# Side-chain changes in a nanobody directed at glutaredoxin-2

The surface covered by this nanobody lay on a molluscan mitochondrial glutaredoxin-2, where short strands and their connecting turn were flanked by helices. It combined hydrophobic side chains and accessible backbone groups with lysines at the rim. All structures and outcomes were computed rather than measured, so every effect on binding is a prediction.

Target sequence: MGGQPSVLDKPEASFIKAAVAENCVVVFSKTSCPYCHSTKKLFQDLGVQPQVYELNQRSDGEAIQDVLSEMTGARTVPRVFVNGQCIGGNSDTQSLHKSGKLLQLIQQCSN

Starting nanobody: QVQLVESGGGLVQAGGSLRLSCAASGFTFEFFRMAWFRRAPGKEREFVAAIEGYKGRTYYTDSVKGRFTISRDHAKNTVSLQMNSLRPEDTAVYYCARQEIDGIGDEPEDYTYWGQGTRVTVSA

Co-folded model of the target and the binder:
């Protein structure tokens, strides 16, 4: 197998996996992004403090964003994870909240 | 772009085995529940089996427990369904799906990306 290494072998993949494993809610974000602000505000209104990674403030931010794209199929921010699962971006997060399913997923982190 | 392609369907006698495969492209499995659903003639899609992306925990509908095994291969980016002790009532088109988190994962509405299906026919 002389091809390109798997995305799963990249150090950014290990970082993302660890972050998602260690925290109930993870938001990959950029500080100037209005949709990222909306997502963080939603969790704040629920009384939940997400682990936030501001990719534009990190030297490895673009590499992380590229690996997020390869792992999830989308490069956009926010990229949101709850209880180890990718739930999408701001519109996906807002939709889960409106249906009551977001709080159910968050509560599963205590189990 | 996210794509799912099923293979491995066919005609088999009751008591036989088949192995279905779902090749995924455009993503990797770490953060997504993957599932198999089936649609028998004249019926709605029903849940068969799922595997969690993060923990790899597996779930099965009662009628297939002990006979079917879901698994995944990260190197090949495939999800498989090993079907043993097949019965005529297992005859269906089998679909692979990726869950977007919108529920508990055993309803078709909880899945956004679907394959086109692979047909399994189990003769008496």
């Amino acid at each position: 197998m002389g091809g390109q290494p798997s995305v799963l072998d990249k150090p950014e993949a290990s970082f993302i996996k660890a972050a998602v494993a260690e925290n109930c809610v993870v938001v990959f974000s950029k500080t100037s992004c209005p949709y990222c602000h909306s997502t963080k505000k939603l969790f704040q209104d629920l009384g939940v403090q997400p682990q936030v990674y501001e990719l534009n403030q990190r030297s490895d931010g673009e590499a992380i964003q590229d690996v997020l794209s390869e792992m999830t199929g989308a490069r956009t921010v926010p990229r949101v994870f709850v209880n180890g699962q990718c739930i999408g971006g701001n519109s996906d997060t807002q939709s889960l909240h409106k249906s009551g399913k977001l709080l159910q997923l968050i509560q599963q982190c205590s189990n | 772009q996210v794509q799912l392609v099923e293979s491995g369907g066919g005609l088999v006698q009751a008591g036989g085995s088949l192995r279905l495969s779902c090749a995924a492209s455009g993503f990797t499995f770490e953060f997504f529940r993957m599932a198999w659903f089936r649609r028998a003639p004249g019926k709605e899609r029903e849940f068969v089996a799922a595997i969690e992306g993060y923990k790899g925990r597996t779930y099965y509908t009662d009628s297939v427990k002990g006979r079917f095994t879901i698994s995944r291969d990260h190197a090949k980016n495939t999800v498989s369904l090993q079907m043993n002790s097949l019965r005529p009532e297992d005859t269906a088109v089998y679909y692979c799906a990726r869950q977007e988190i919108d529920g508990i994962g055993d309803e078709p509405e909880d899945y956004t990306y679907w394959g086109q299906g692979t047909r399994v026919t189990v003769s008496a």

Residues were numbered sequentially along each chain, not by an antibody scheme. In the starting design, Phe31 of the first binding loop (CDR1) lay among target Ile16, Lys17, Val20, Met71, Phe81 and Cys86. Tyr54 of CDR2 rested on target Ala21 and Gly84, while Ile101 of CDR3 met target Ile87, Leu96 and Leu105. Each variant was made from, and compared with, the best design so far, called the working design.

## 1. Glu52Tyr

Glu52Tyr, in CDR2, was predicted to weaken binding. The glutamate had made no steady target contact, and the variant could not be placed reliably, so the contacts left the loss unexplained.

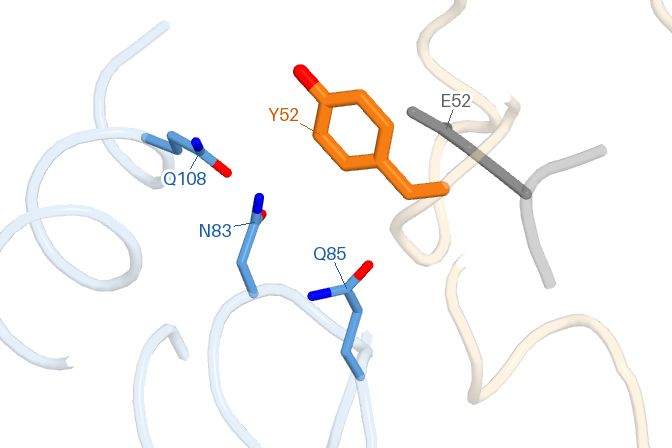
Glu52Tyr near target Asn83, Gln85 and Gln108, with the old side chain in gray, the new one in orange and target residues in blue. These views use one predicted model apiece and draw its polar contacts as dashes; only those that persist from model to model count as bonds in the text.

## 2. Thr28Ile

With Thr28Ile in CDR1, predicted affinity decreased. Thr28 had formed a backbone-to-backbone hydrogen bond with target Met71. Isoleucine offers the same backbone groups, which pointed to its bulk or missing hydroxyl, although the variant's pose was too uncertain to tell.

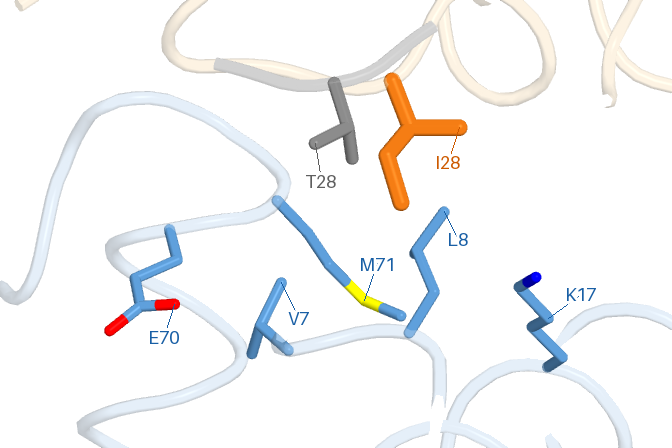
Thr28Ile beside target Leu8, Glu70 and Met71.

## 3. Phe31Ile

The Phe31Ile variant was expected to be a weaker binder. Phe31 had occupied the hydrophobic patch around target Val20, Met71 and Phe81 while pairing its backbone with that of target Cys86. No dependable pose emerged for isoleucine, but a shorter, branched side chain probably could not replace the broad ring.

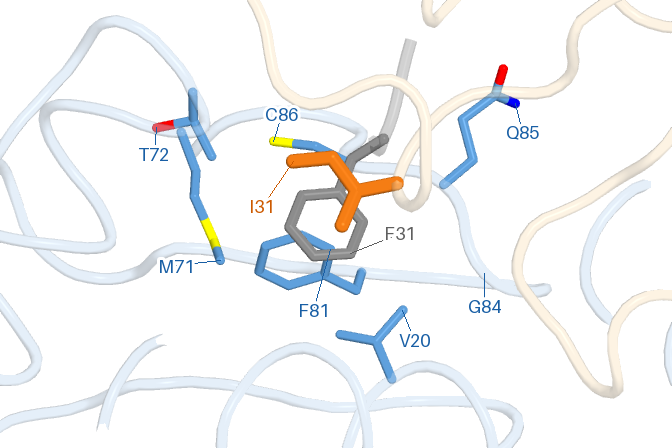
Phe31Ile among target Val20, Met71, Phe81 and Cys86.

## 4. Asp102Pro, Gly103Thr and Ile104Glu

Together, the CDR3 changes Asp102Pro, Gly103Thr and Ile104Glu were predicted to stabilize the complex. Asp102 had touched target Leu96 and hydrogen-bonded through its backbone to target Lys101, whereas proline lay against target Gln85, Ile87 and Leu105. Thr103, like the glycine, only grazed target Lys101. Glu104 brushed target Gln104 and Gln108, where isoleucine had had no steady partner.

Binder Arg98 lost its hydrogen bond to the backbone of target Thr72. A rigid, nonpolar proline may have suited the hydrophobic surface better than aspartate, but its contribution was not isolated. All three changes entered the working design.

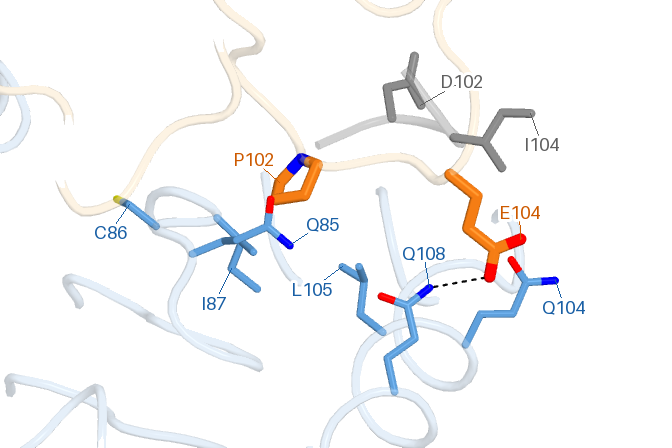
Asp102Pro and Ile104Glu near target Gln85, Ile87, Gln104 and Leu105, with the old binder laid onto the new pose.

## 5. Phe29Val

Predicted affinity increased greatly with Phe29Val in CDR1, and the change was kept. Neither residue made steady target contact. However, binder Glu30 left target Leu8 and Met71 to pack and form a salt bridge with target Lys17, and binder Glu52 replaced Phe31 against target Gln85. Position 29 commonly faces into the nanobody, so valine may have acted by resettling the loop.

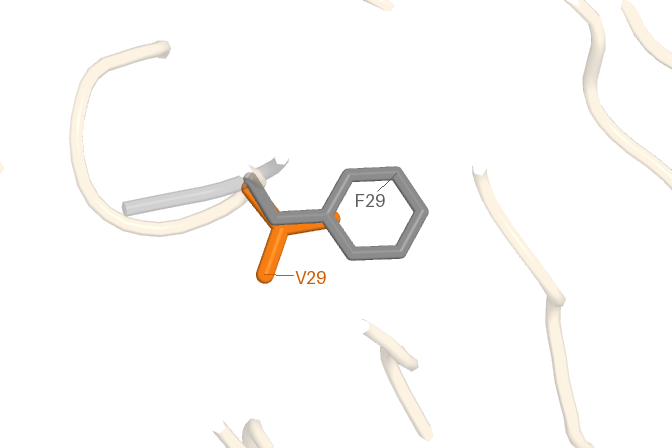
Phe29Val, with no target residue close enough to be drawn.

## 6. Phe27Met, Thr28Ser and Gly53Leu

The variant carrying Phe27Met, Thr28Ser and Gly53Leu was predicted to bind much more weakly. In CDR1, Met27 lost the phenylalanine's faint contact with target Glu70 and Met71, and Ser28 stayed against Met71 without the backbone hydrogen bond. In CDR2, Gly53 had skimmed target Asn83 and Gln85, whereas leucine pressed on target Lys17, Val20, Ala21 and Gly84.

Binder Phe32 and Ile101 parted from target Thr72 and Asp92, respectively. The new packing thus seemed to displace existing contacts, though this variant could not apportion the blame.

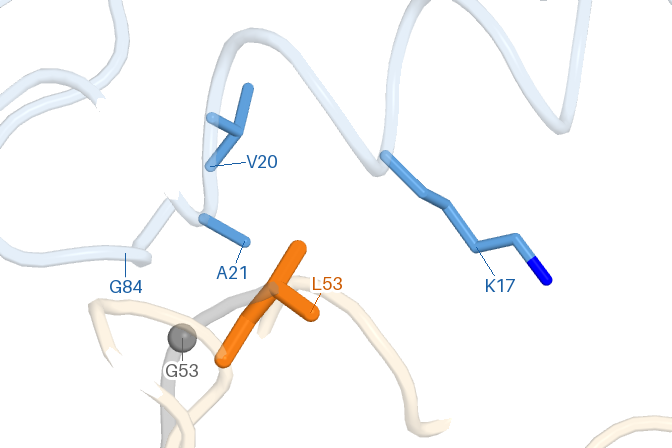
Gly53Leu against target Lys17, Val20, Ala21 and Gly84, with the old binder laid onto the new pose.

## 7. Gly53Leu

Alone, Gly53Leu was predicted to destabilize the complex severely. No trustworthy pose was obtained, but the change evidently sufficed for a large loss. Glycine had lain close to target Asn83 and Gln85, perhaps with no room for a side chain.

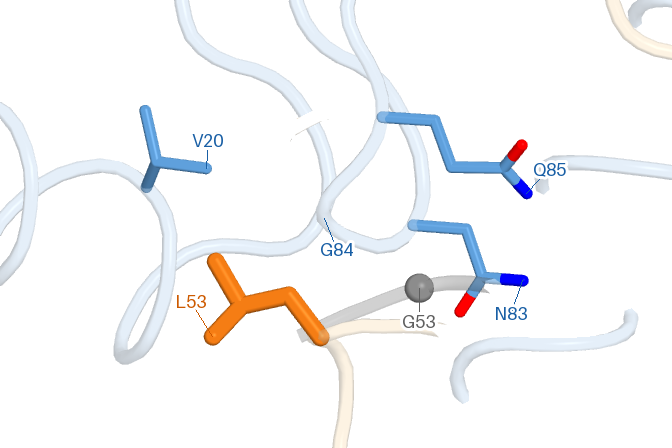
Gly53Leu near target Val20, Asn83, Gly84 and Gln85.

## 8. Glu30Ala

Predicted binding was weaker with Glu30Ala in CDR1. Glutamate had provided both packing and a salt bridge with target Lys17, while alanine made only glancing contact with target Gly84. Either the lost charge or the lost reach could have mattered.

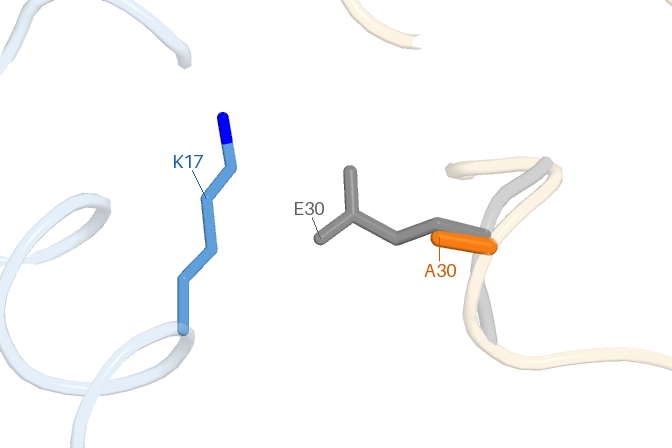
Glu30Ala beside target Lys17.

## 9. Tyr54Phe

Tyr54Phe, in CDR2, left predicted affinity essentially unchanged and was not adopted. Both rings rested on target Ala21, suggesting that the hydroxyl contributed little. Elsewhere, binder Ile101 gained contact with target Leu96, and binder Phe31 drew away from target Val20.

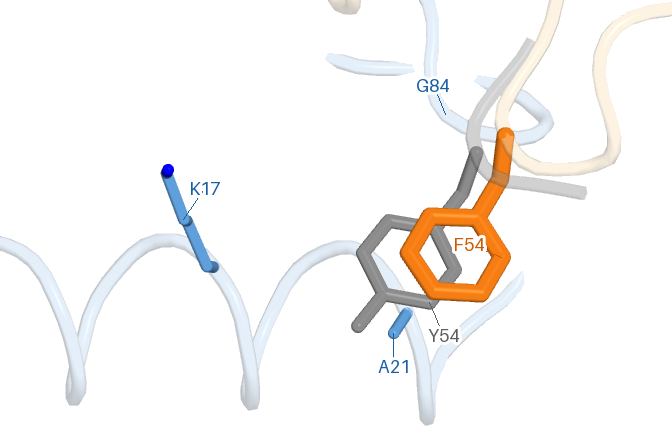
Tyr54Phe near target Lys17, Ala21 and Gly84.

## 10. Gly53Ile

The Gly53Ile variant was expected to be a far weaker binder. As with leucine alone, its placement was uncertain. A bulky residue may have crowded the target turn from Asn83 to Gln85, or prevented a backbone conformation that glycine allowed.

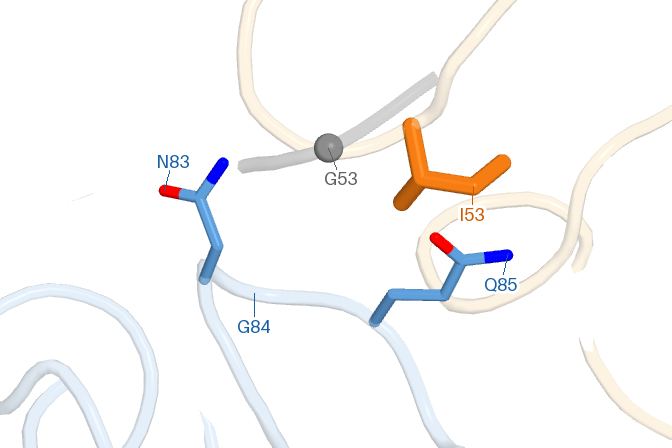
Gly53Ile beside target Asn83, Gly84 and Gln85.

## 11. Val29Leu

Val29Leu decreased predicted affinity sharply. Neither residue steadily touched the target, and a gained contact between binder Pro102 and target Gln85 did not explain the result. Since valine outperformed both leucine and phenylalanine, a compact side chain probably supported CDR1 best.

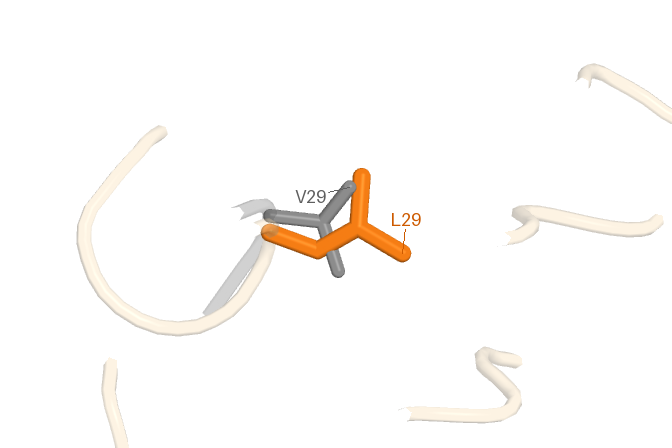
Val29Leu, with no target residue near enough to appear.

## 12. Gly53Ala

With Gly53Ala, the nanobody was predicted to bind more weakly. The added methyl group settled on target Gln85, while binder Glu52 lost its packing there. Binder Glu30 and Phe31 also lost packing against target Lys17 and Ile16, respectively. The milder penalty than for leucine or isoleucine was consistent with limited space.

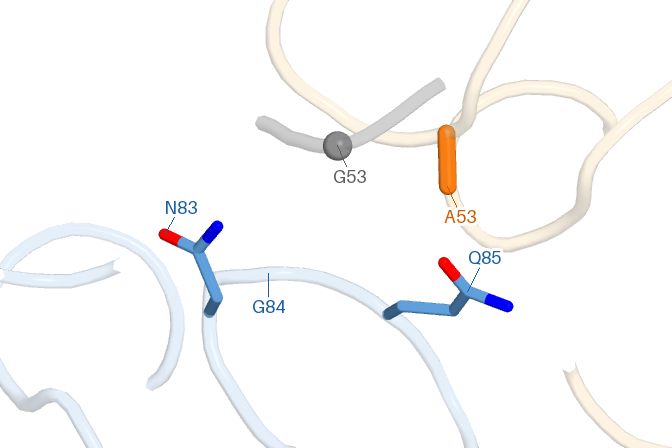
Gly53Ala next to target Asn83, Gly84 and Gln85.

## 13. Phe32Tyr, Gly53Ala and Tyr54Phe

Combining Phe32Tyr, Gly53Ala and Tyr54Phe made predicted binding much weaker. In CDR1, Tyr32 kept the phenylalanine's contacts with target Thr72 and Cys86 and added a hydrogen bond to the Thr72 backbone. Ala53 again met target Gln85, and Phe54 extended from target Ala21 to Asn83 and Gly84.

Binder Phe31, however, lost target Ile16 and Val20, and binder Glu30 no longer packed against target Lys17. These losses may have outweighed the gains, but the share due to Phe32Tyr was not isolated.

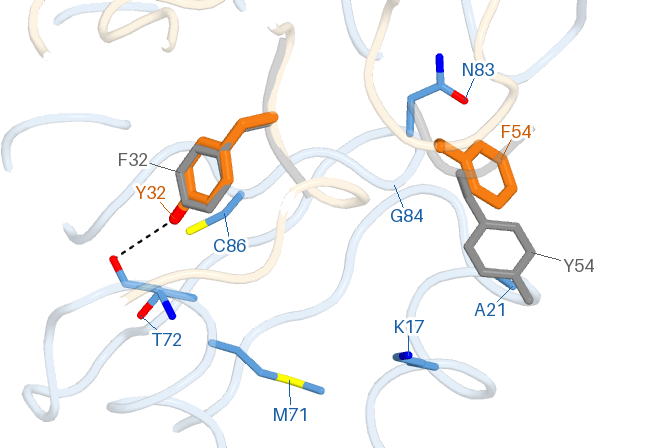
Phe32Tyr and Tyr54Phe with target Ala21, Thr72, Asn83, Gly84 and Cys86.

## 14. Glu30Leu

The Glu30Leu variant was predicted to bind more tightly and became the working design. Leucine gave up the salt bridge but stayed against target Lys17. Binder Tyr54 gained packing and a backbone-to-backbone hydrogen bond with target Gly84, and binder Ile101 reached target Leu96. Given the loss with alanine, covering the lysine's hydrocarbon stem appeared to matter more than pairing with its charge.

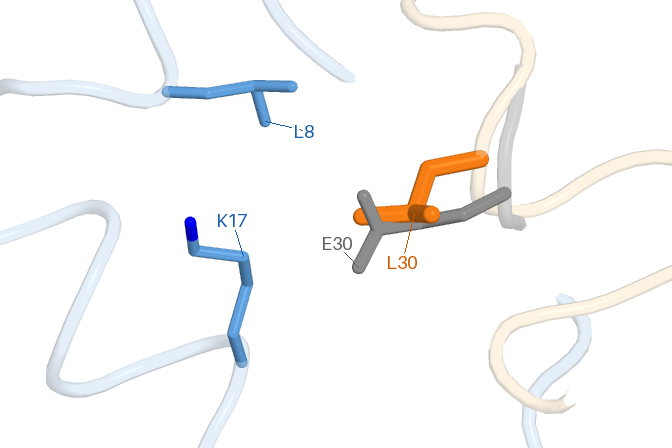
Glu30Leu near target Leu8 and Lys17.

## 15. Glu52Tyr

In the new working design, Glu52Tyr was predicted to destabilize the complex markedly. Glutamate had lightly touched target Gln85, and tyrosine only brushed that residue and Gln108. Binder Tyr54 lost its hold on target Gly84, and the backbone of binder Thr103 lost a hydrogen bond to target Lys101. The ring apparently disturbed both loops for little return.

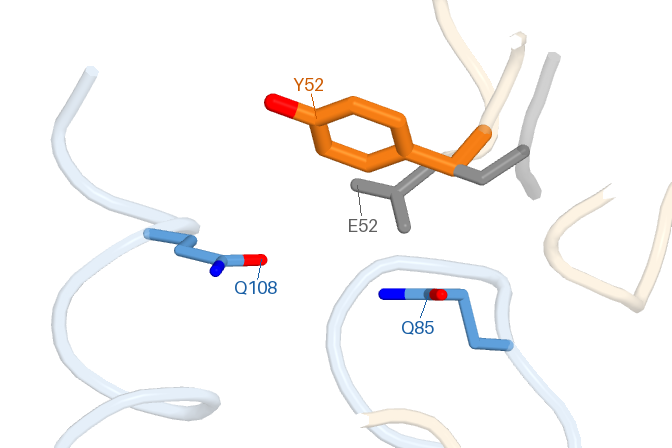
Glu52Tyr beside target Gln85 and Gln108.

## 16. Arg33Ser

Predicted affinity decreased steeply with Arg33Ser in CDR1. Serine hydrogen-bonded to target Gln85, which arginine had scarcely reached, and binder Lys55 gained bonds to target Asn83 and the Gln108 backbone. Yet the backbone bonds from binder Tyr54 and Thr103 disappeared again, suggesting that arginine had helped position the neighboring loops.

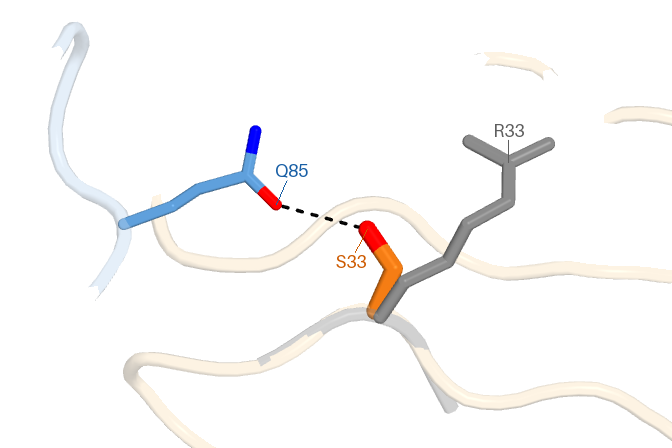
Arg33Ser next to target Gln85.

## 17. Glu104Arg

Glu104Arg, in CDR3, made no appreciable difference to predicted binding, so glutamate was retained. Arginine exchanged marginal contacts with target Lys101 and Gln104 for a hydrogen bond to target Gln108. Tolerance of a charge reversal suggested an exposed position, where water would compete for such bonds.

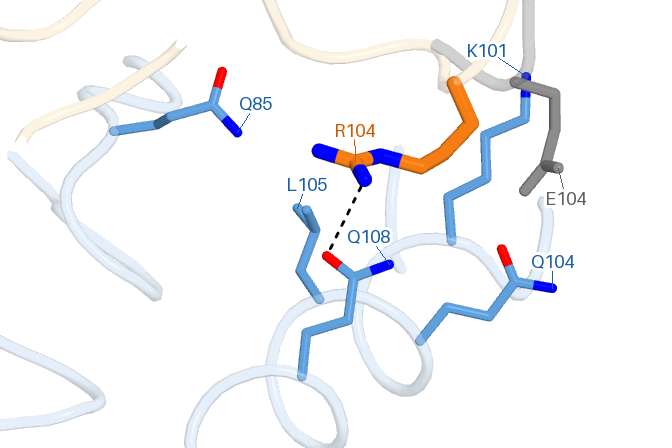
Glu104Arg near target Lys101, Gln104 and Gln108.

## 18. Tyr54Phe, Lys55Leu and Pro102Tyr

With Tyr54Phe, Lys55Leu and Pro102Tyr, the nanobody was expected to be a much weaker binder. Phe54 preserved the tyrosine's contacts, while neighboring Leu55 lost the lysine's faint contacts with target Asn83, Cys109 and Asn111. Tyr102 kept target Leu105 but traded Ile87 for Gln85, and binder Thr103 lost its bond to target Lys101. Because Tyr54Phe had earlier been neutral, the other changes were the likelier causes.

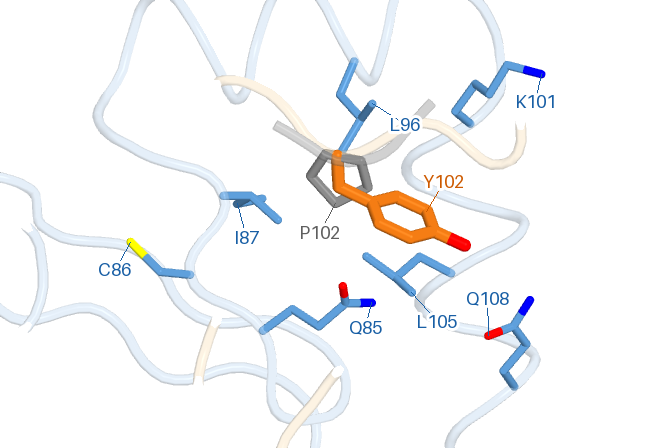
Pro102Tyr among target Gln85, Ile87, Lys101 and Leu105.

## 19. Thr28Gln, Gly53Gln and Thr103Gly

The combination of Thr28Gln, Gly53Gln and Thr103Gly was predicted to bind far more weakly. The threonines had made backbone hydrogen bonds to target Met71 and Lys101, respectively, but their replacements could not be located reliably. The result fitted the earlier intolerance of side chains at binder position 53 without isolating that cause.

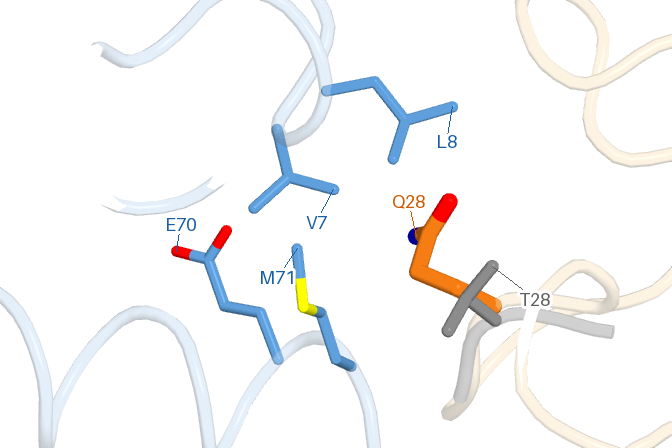
Thr28Gln beside target Leu8, Glu70 and Met71.

## The final design and the preferences of the target

The best design was variant 14, which carried Phe29Val, Glu30Leu, Asp102Pro, Gly103Thr and Ile104Glu. It was predicted to bind much more tightly than the starting nanobody, and its interface was modelled with confidence.

Final nanobody: QVQLVESGGGLVQAGGSLRLSCAASGFTVLFFRMAWFRRAPGKEREFVAAIEGYKGRTYYTDSVKGRFTISRDHAKNTVSLQMNSLRPEDTAVYYCARQEIPTEGDEPEDYTYWGQGTRVTVSA

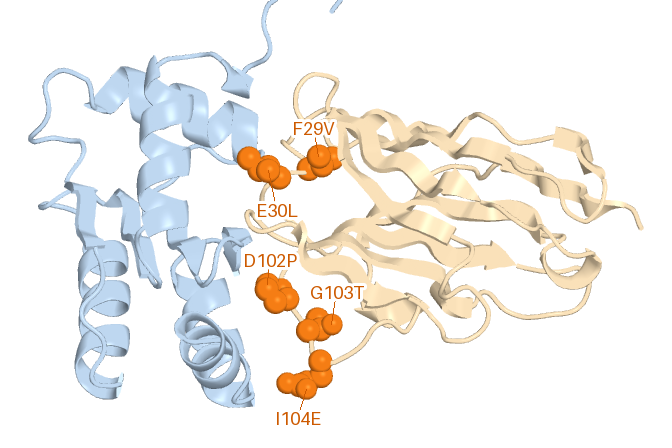
The final complex, with the target in pale blue, the binder in pale orange and side chains that differ from the start as orange spheres.

The predictions favored hydrophobic packing secured by backbone hydrogen bonds. In CDR1, this meant an aromatic Phe31 in the patch around target Val20, Met71 and Phe81, with Phe27 and Phe32 against target Thr72. It also meant threonine at position 28, a compact valine at 29, and a nonpolar residue at 30 long enough to cover target Lys17. In CDR2, glycine was preferred at 53, and either tyrosine or phenylalanine served at 54 against target Ala21. In CDR3, the nonpolar Ile101 and Pro102 covered target Leu96, Ile87 and Leu105, while binder position 104 accepted either charge.

The predictions disfavored every side chain tried at binder position 53, larger residues at 29, alanine at 30, tyrosine at 52 and serine in place of Arg33. New contacts generally did not compensate when the binder's backbone bonds to target Met71, Gly84 or Lys101 were lost, so the favored course was to preserve those bonds and the residues that appeared to shape the loops.